# A nanobody against Spirosoma thioredoxin

The starting design is a nanobody whose three binding loops (CDR1 to CDR3) and framework all meet the target, thioredoxin from Spirosoma.

Target: MVTKLNYSKERKQEVLLPVLLCFMPVDAHQHLMVNNLMEQLQPKITGRIQVLKIEEIVHPGVAQSFSVNQLPCFVLVWQGIELWRQVGFPTGNLLELLEDCLAKTN

Starting nanobody: QVQLQESGGGLVQAGGSLRLSCAASGSIDSMFFAGWYRQAPGKQRELVAVIIGDFITYADSVKGRFTISRDNAKNTVYLQMDSLRPEDTAVYYCNAIFEDNLGTPYWGQGTQVTVSS

Folding the sequences together gives this model.
């Protein structure tokens, strides 16, 4: 069943975008602050990094499964591995941190 | 109109195995977030396993016994459950978020798993 040219016909792995998981805080004011941060970031990362917001009330337990014990928390995953995380509000240039992490995995 | 349908539940002896499936219909895009939750009578719904992109995590209570997997060509997520215990008895719910609408989670109607001792 194997053909050298045709077999996989390219079981080429589609390169999925890196995913920034944003574990949202429960507190309404902090939630708004994180949303504002992500809105400022989004235009700079569109097409390069996919953002997924995880709300504890919608998806209980997911944060814990990532060993996230404090909210907010930001976790960058790509190609099946975790590349980076930030517990709490970012203390620096978030875009630069994300880009540095991705450059190292090229 | 995306719909998720679980299947594969049933009655099994402790120590046995089951494989759950959750098939999506009405979607033209891939599952991006796919997961399994379970709810036993009188308990809160709890996470079992999740795939986000290529990243997989499990609840501690099922690590080493359960395996989540996904077939994007079929828009189907699976849960292989081995070494089943009576405490695994629950209704199992599939959950998914699709690549074309990352803000919208979808839930299945559930499938019963009963593990007898």
């Amino acid at each position: 069943m194997v053909t050298k040219l045709n077999y996989s016909k390219e079981r080429k792995q589609e390169v999925l975008l890196p995913v920034l998981l944003c574990f949202m805080p429960v507190d309404a004011h902090q939630h708004l602050m994180v949303n504002n941060l992500m809105e400022q970031l989004q235009p700079k990362i569109t097409g390069r990094i996919q953002v997924l917001k995880i709300e504890e009330i919608v998806h209980p337990g997911v944060a814990q499964s990532f060993s996230v014990n404090q909210l907010p928390c930001f976790v960058l995953v790509w190609q099946g591995i975790e590349l980076w995380r930030q517990v709490g509000f970012p203390t620096g240039n978030l875009l630069e941190l994300l880009e540095d992490c991705l450059a190292k995995t090229n | 109109q995306v719909q998720l349908q679980e299947s594969g539940g049933g009655l099994v002896q402790a120590g046995g195995s089951l494989r759950l499936s959750c098939a999506a219909s009405g979607s033209i895009d891939s599952m991006f977030f796919a997961g399994w939750y379970r709810q036993a009578p009188g308990k809160q719904r709890e996470l079992v396993a999740v795939i986000i992109g290529d990243f997989i995590t499990y609840a501690d209570s099922v690590k080493g016994r359960f395996t989540i997997s996904r077939d994007n060509a079929k828009n189907t997520v699976y849960l292989q459950m081995d070494s089943l215990r009576p405490e695994d008895t629950a209704v199992y719910y599939c959950n998914a978020i699709f690549e074309d609408n990352l803000g919208t989670p979808y839930w299945g109607q559930g499938t019963q798993v009963t593990v007898s001792s």

Numbering is sequential along each chain, without antibody conventions. All structures and effects are computational predictions, with no experimental confirmation.

Binder Phe32 and Phe33 share the target's Leu52, while binder Ile52, Phe55 and Thr57 gather around its Phe66. Framework Tyr37 and CDR3 Asn95 hydrogen-bond to target His59.

Each mutant edits the binder and is compared with the parent sequence, the best design so far, which stays unless a replacement is stated.

## CDR2 and the surface around target Phe66

Q: What happens with Phe33 to Ser, Asp54 to Gly, Asn95 to Val and Leu102 to Ser?

A: Predicted binding is much weaker, and the mutant cannot be placed reliably. Serine probably cannot replace Phe33 against target Leu52, Ile54, His59 and Val62, and valine cannot form Asn95's hydrogen bond, but neither edit is isolated.

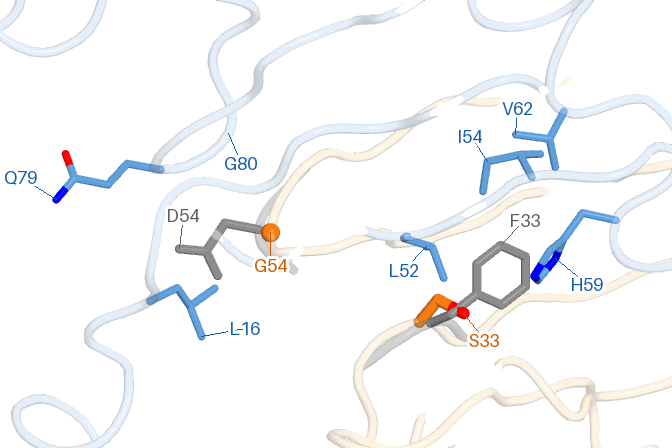
Phe33 to Ser and Asp54 to Gly near target Leu52, His59 and Gln79, with old side chains gray, new ones orange and target residues blue. Each close-up shows one of several predicted models, with close polar atoms joined by dashes; the text counts only contacts that most of the models share.

Q: What about Phe55 to Tyr and Thr57 to Leu?

A: Predicted affinity falls sharply, with no dependable placement. Tyrosine brings a hydroxyl to the largely nonpolar patch around target Phe66, Val77 and Ile81, and leucine lacks Thr57's hydrogen bond to target Ser65. The cause remains open.

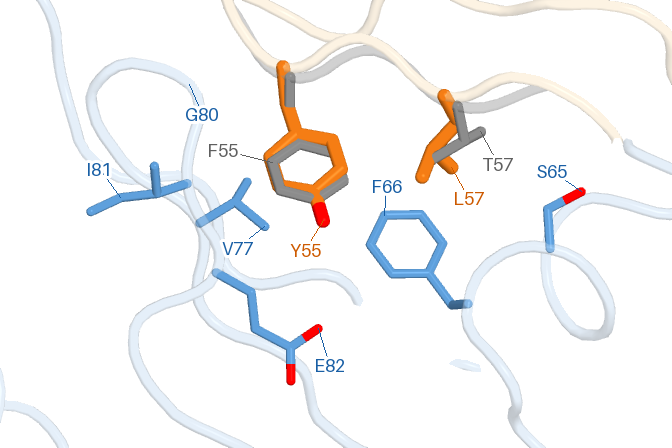
Phe55 to Tyr and Thr57 to Leu beside target Ser65, Phe66 and Val77.

Q: How do Ile52 to Phe, Asp54 to Ile, Leu102 to Ile and Pro105 to Lys fare?

A: The set is predicted to be very harmful, leaving the binding mode uncertain. Binder Ile52 sits against target Leu21 and Phe66, where a ring may fit poorly. The edits also alter residues touching target Gln79, Gln50 and His59.

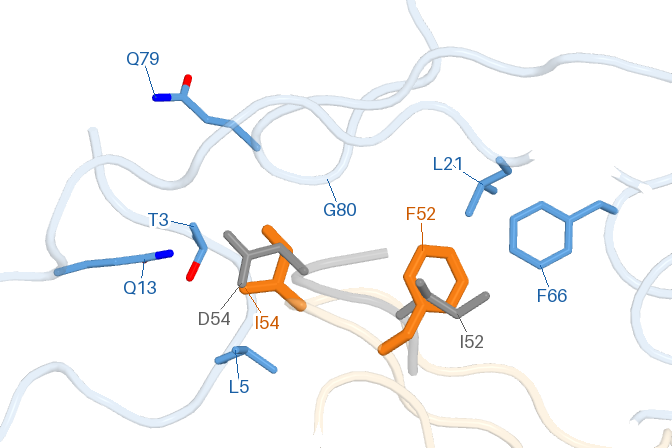
Ile52 to Phe and Asp54 to Ile with target Leu21, Phe66 and Gln79.

Q: What follows from Phe55 to Val, Thr57 to Lys and Phe98 to Leu?

A: Predicted binding is about unchanged. Val55 keeps target Phe66, Val77 and Gly80 but loses Ile81 and Glu82. Lys57 lies along target Ser65 and Phe66 without the hydrogen bond, and position 98 makes no steady contact. Both that bond and the ring at 55 seem dispensable.

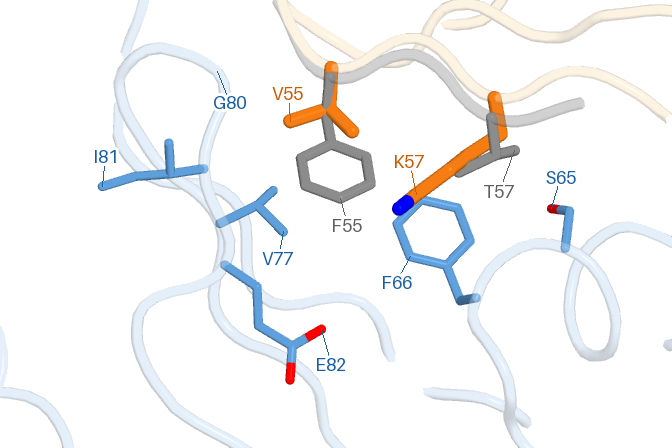
Phe55 to Val and Thr57 to Lys against target Ser65, Phe66 and Val77.

Q: And Phe33 to Tyr, Ile52 to Met, Asp54 to Glu and Leu102 to Tyr?

A: This mutant is predicted to bind far more weakly and has no trustworthy placement. Even conservative edits at 33 and 52 may disturb the fit against target Val62 and Leu21, though the other two could contribute.

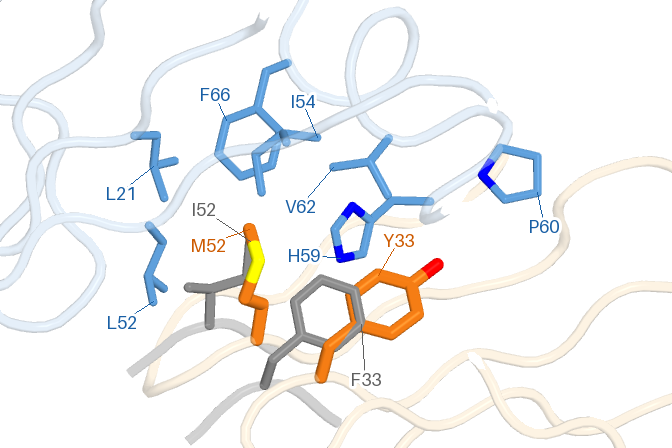
Phe33 to Tyr and Ile52 to Met near target Leu21, Val62 and Phe66.

Q: What do Gly53 to Ser and Phe55 to Met do?

A: Predicted binding is stronger, and this becomes the parent sequence. Ser53 adds a light touch on target Val19 to that on Leu16. Met55 keeps the ring's partners except Glu82, and binder Ile52 gains target Leu52. Flexible methionine may let the loop settle more closely.

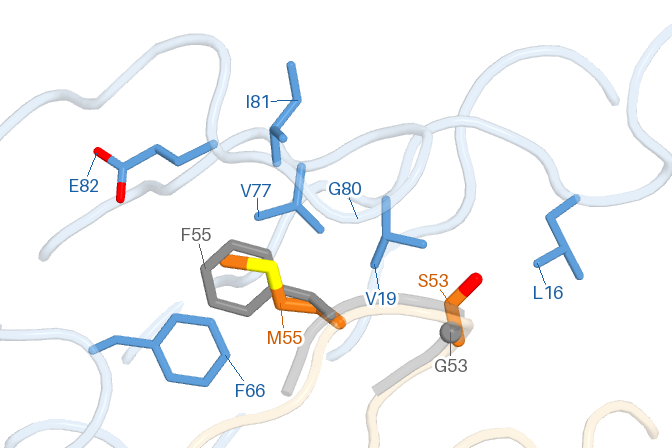
Gly53 to Ser and Phe55 to Met with target Leu16, Val19, Phe66 and Val77.

Q: What comes of Val50 to Lys and Thr57 to Leu?

A: Predicted affinity drops steeply, and no convincing complex emerges. Binder Val50 only grazes target Ser65, and lysine may crowd a charge into that spot. Leu57 has now appeared in two poor mutants, neither isolating it.

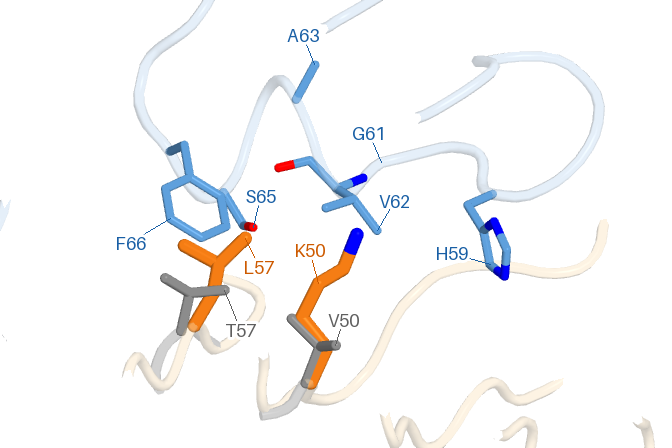
Val50 to Lys and Thr57 to Leu, laid onto the parent's pose near target Ser65 and Phe66.

Q: How about Phe33 to Ser, Ile52 to Leu and Asp54 to Leu?

A: Predicted binding is far weaker, with an unresolved binding mode. The edits remove the ring against target His59 and Val62, reshape the side chain against Leu21, Leu52 and Phe66, and replace an aspartate now bonded to Gly80's backbone. Any could matter.

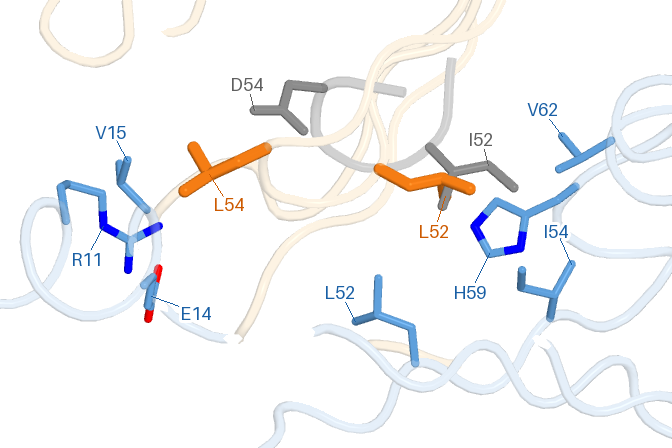
Ile52 to Leu and Asp54 to Leu with target Glu14, Val15 and Leu52.

## The rim of CDR1 and CDR3

Q: What is the effect of Ile28 to Asp and Asp29 to Ser?

A: The pair is predicted to be harmless but no help. Neither position steadily touches the target before or after, which probably explains the indifference.

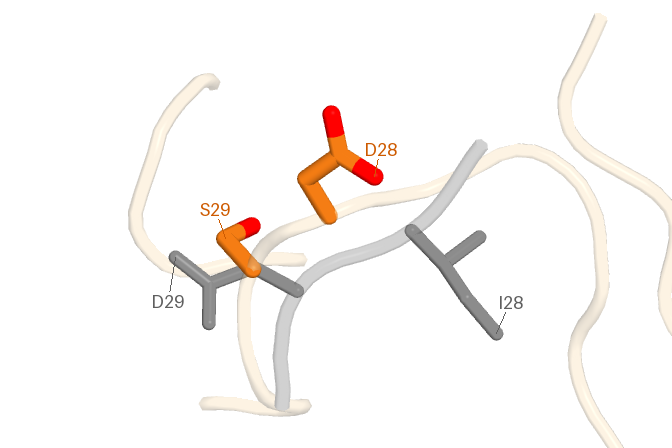
Ile28 to Asp and Asp29 to Ser, with no target residue close enough to draw.

Q: What about Asp29 to Ser, Glu99 to Arg and Gly103 to Asp?

A: Predicted affinity rises, and all three enter the parent sequence. Only Arg99 gains a contact, brushing target Leu16. Its length and reversed charge may suit this edge, but so faint a contact explains little.

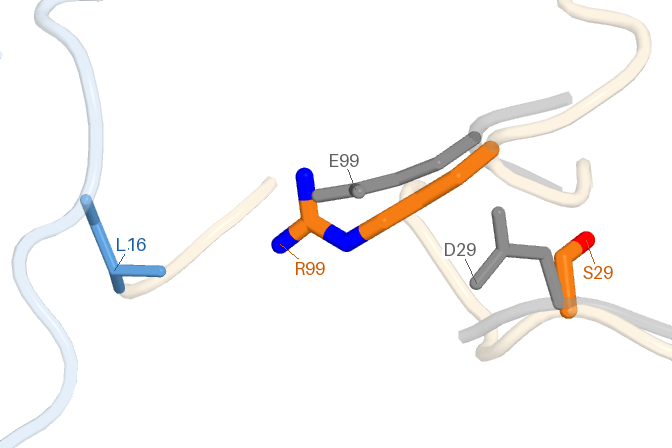
Glu99 to Arg and Asp29 to Ser, shown with target Leu16.

## Around target Leu52 and His59

Q: How do Phe33 to Tyr, Ile52 to Leu, Asp54 to Tyr and Asn95 to Arg fare?

A: Predicted binding is much weaker. Tyr33 gains a hydrogen bond to target His59, but binder Tyr37 loses its hold there, and Arg95 bonds to Val58's backbone instead. Leu52 of the binder misses target Phe66, and Tyr54 loses the Gly80 bond. Larger residues may crowd the His59 site.

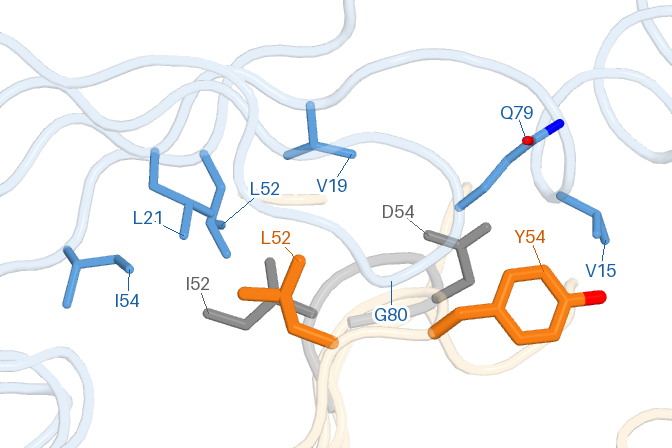
Ile52 to Leu and Asp54 to Tyr near target Leu21, Gln79 and Gly80.

Q: What results from Ser29 to Asp, Ser53 to Gly, Met55 to Leu and Asp100 to Ser?

A: The mutant is predicted to bind more weakly. Gly53 loses target Leu16 and Val19, Leu55 loses Gly80, and binder Ile52 leaves target Leu52. Positions 29 and 100 make no steady contact, so a looser CDR2 is the likelier cause.

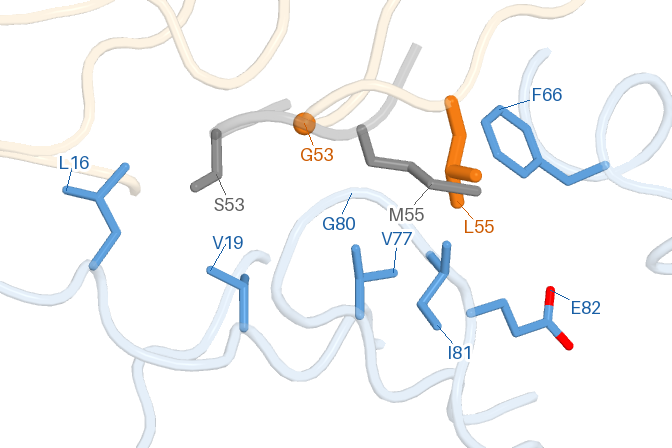
Ser53 to Gly and Met55 to Leu with target Leu16, Val19 and Gly80.

Q: And Phe32 to Asp, Asp54 to Ile and Asn95 to Asp?

A: Predicted affinity falls greatly, and the binder shifts. Asp32 hydrogen-bonds to target Gln50 but abandons Val19 and Leu52, nonpolar partners probably ill suited to a charge. Ile54 loses the Gly80 bond, while Asp95 keeps the one to His59.

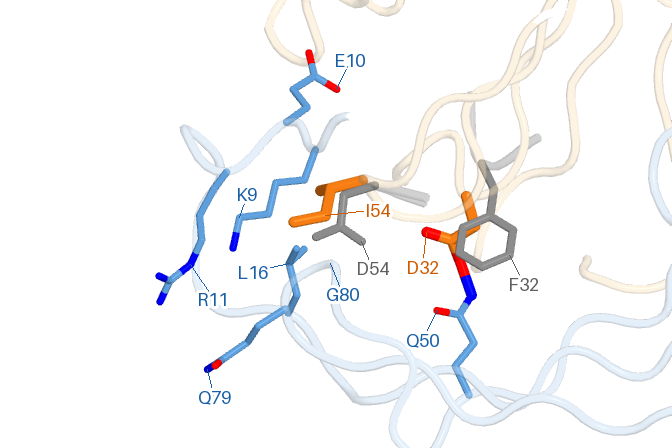
Phe32 to Asp and Asp54 to Ile near target Leu16, Gln50 and Gln79.

Q: What do Asp54 to Lys and Asn95 to Ile do?

A: Predicted binding holds roughly level. Lys54 merely rests on target Gly80, and Ile95 skims His59. Both hydrogen bonds thus appear expendable, perhaps offset by new nonpolar contacts such as binder Phe33 with target Leu52.

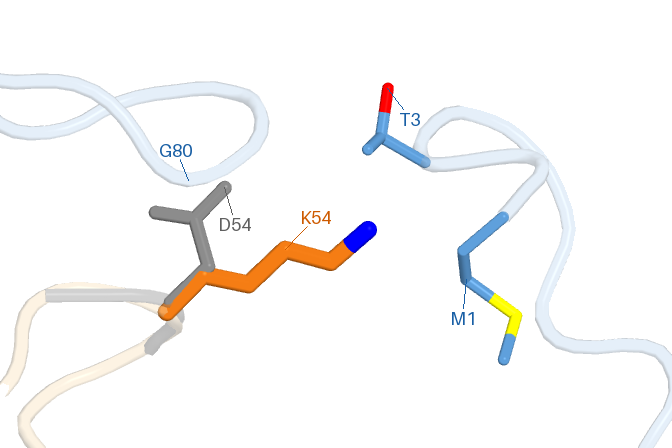
Asp54 to Lys near target Gly80, with the old binder laid onto the new pose.

Q: What follows from Phe32 to Leu, Ile56 to Pro, Thr57 to Lys and Pro105 to Ser?

A: This mutant is predicted to bind more tightly and becomes the parent sequence. Leu32 keeps target Val19 and Leu52 while releasing Gln50. Ser105 turns a nonpolar contact with His59 into a hydrogen bond. Lys57 still covers Ser65 and Phe66 without threonine's bond, and Pro56, without steady contact, may stiffen CDR2. Binder Ser30 also gains target Glu14, and Ser53 gains Val77. The credit cannot be divided.

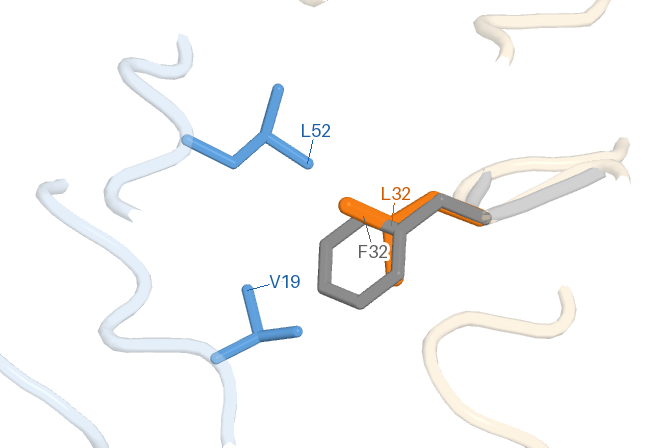
Phe32 to Leu against target Val19 and Leu52, with the old binder laid onto the new pose.

## The target's Glu14 loop and Val77 strand

Q: How about Ser30 to Lys, Leu32 to His and Asp54 to Tyr?

A: Together they are predicted to be very harmful. Lys30 loses serine's hydrogen bonds to target Glu14. His32 puts a polar ring against Val19 and Leu52, probably a poor match, and Tyr54 only grazes Gly80. Binder Arg99 gains a salt bridge to Glu14 but leaves Leu16 and Leu17.

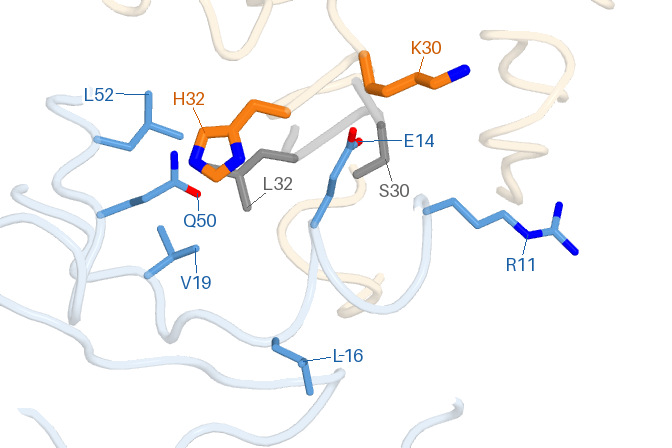
Ser30 to Lys and Leu32 to His with target Glu14, Val19 and Leu52.

Q: What comes of Ser53 to Gly, Met55 to Phe and Phe98 to Leu?

A: Predicted binding is weaker. Phe55 adds target Phe66, but Gly53 loses Val77 and the backbone bond to Gly80, and binder Ser30 releases Glu14. Position 98 remains out of steady contact. This again suggests that serine helps seat CDR2.

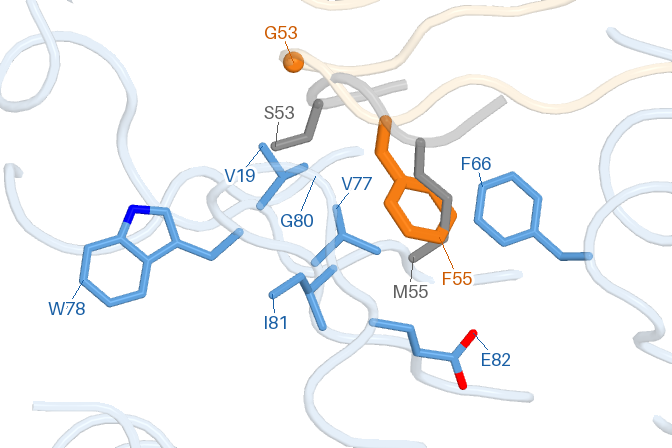
Ser53 to Gly and Met55 to Phe beside target Phe66, Val77 and Gly80.

Q: What happens with Met55 to Phe, Pro56 to Ile and Thr104 to Asp?

A: Predicted affinity falls sharply. Phe55 again adds target Phe66, while binder Ser53 loses Val77 and Arg99 loses its bond to Leu17. Positions 56 and 104 have no steady partners. Loop shape may matter, but the contacts hardly explain so large a drop.

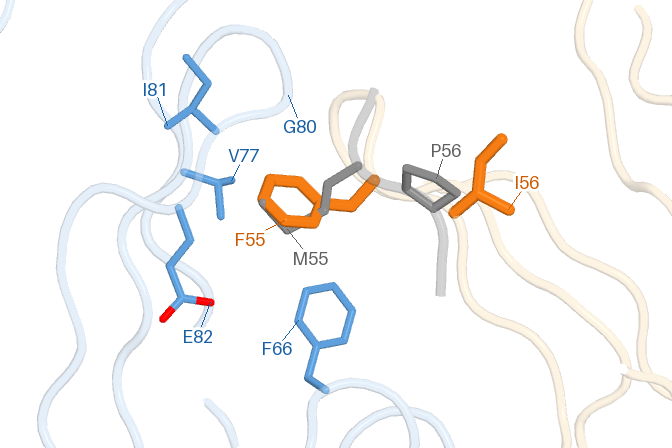
Met55 to Phe and Pro56 to Ile near target Phe66, Val77 and Ile81.

## The whole interface

The best design carries Ser29, Leu32, Ser53, Met55, Pro56, Lys57, Arg99, Asp103 and Ser105. It is predicted to bind far more tightly than the start, with a confidently modelled interface.

Final nanobody: QVQLQESGGGLVQAGGSLRLSCAASGSISSMLFAGWYRQAPGKQRELVAVIISDMPKYADSVKGRFTISRDNAKNTVYLQMDSLRPEDTAVYYCNAIFRDNLDTSYWGQGTQVTVSS

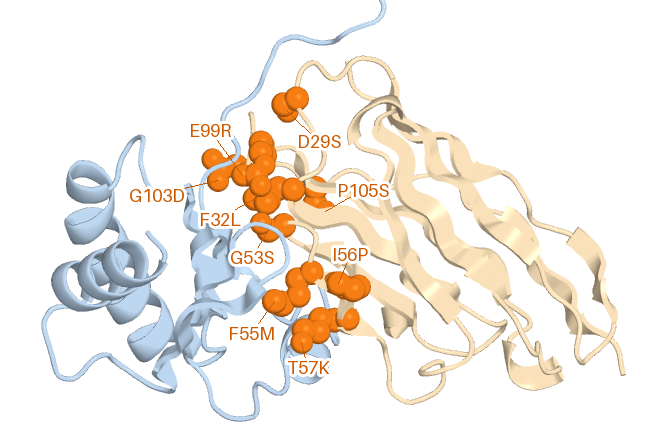
The final complex, with the target pale blue, the binder pale orange and side chains that differ from the start as orange spheres.

The predictions favor nonpolar cover at the centre: binder Leu32 on target Val19 and Leu52, Phe33 on Leu52, His59 and Val62, and Ile52 on Leu21 and Phe66. In CDR2 they favor small Ser53 and flexible Met55 along target Val77 and Gly80, followed by Pro56 and long-chained Lys57.

Polar groups suit the edges. Binder Tyr37, Asn95 and Ser105 hydrogen-bond to target His59, though Asn95 seems replaceable. Ser30 bonds to target Glu14, and Arg99 reaches Leu16, Leu17 and Gln50.

The predictions disfavor replacing binder Phe33 or Ile52, placing a polar residue at 32 or leucine at 57, and returning to glycine at 53. Since these edits always came with others, each warning is an inference.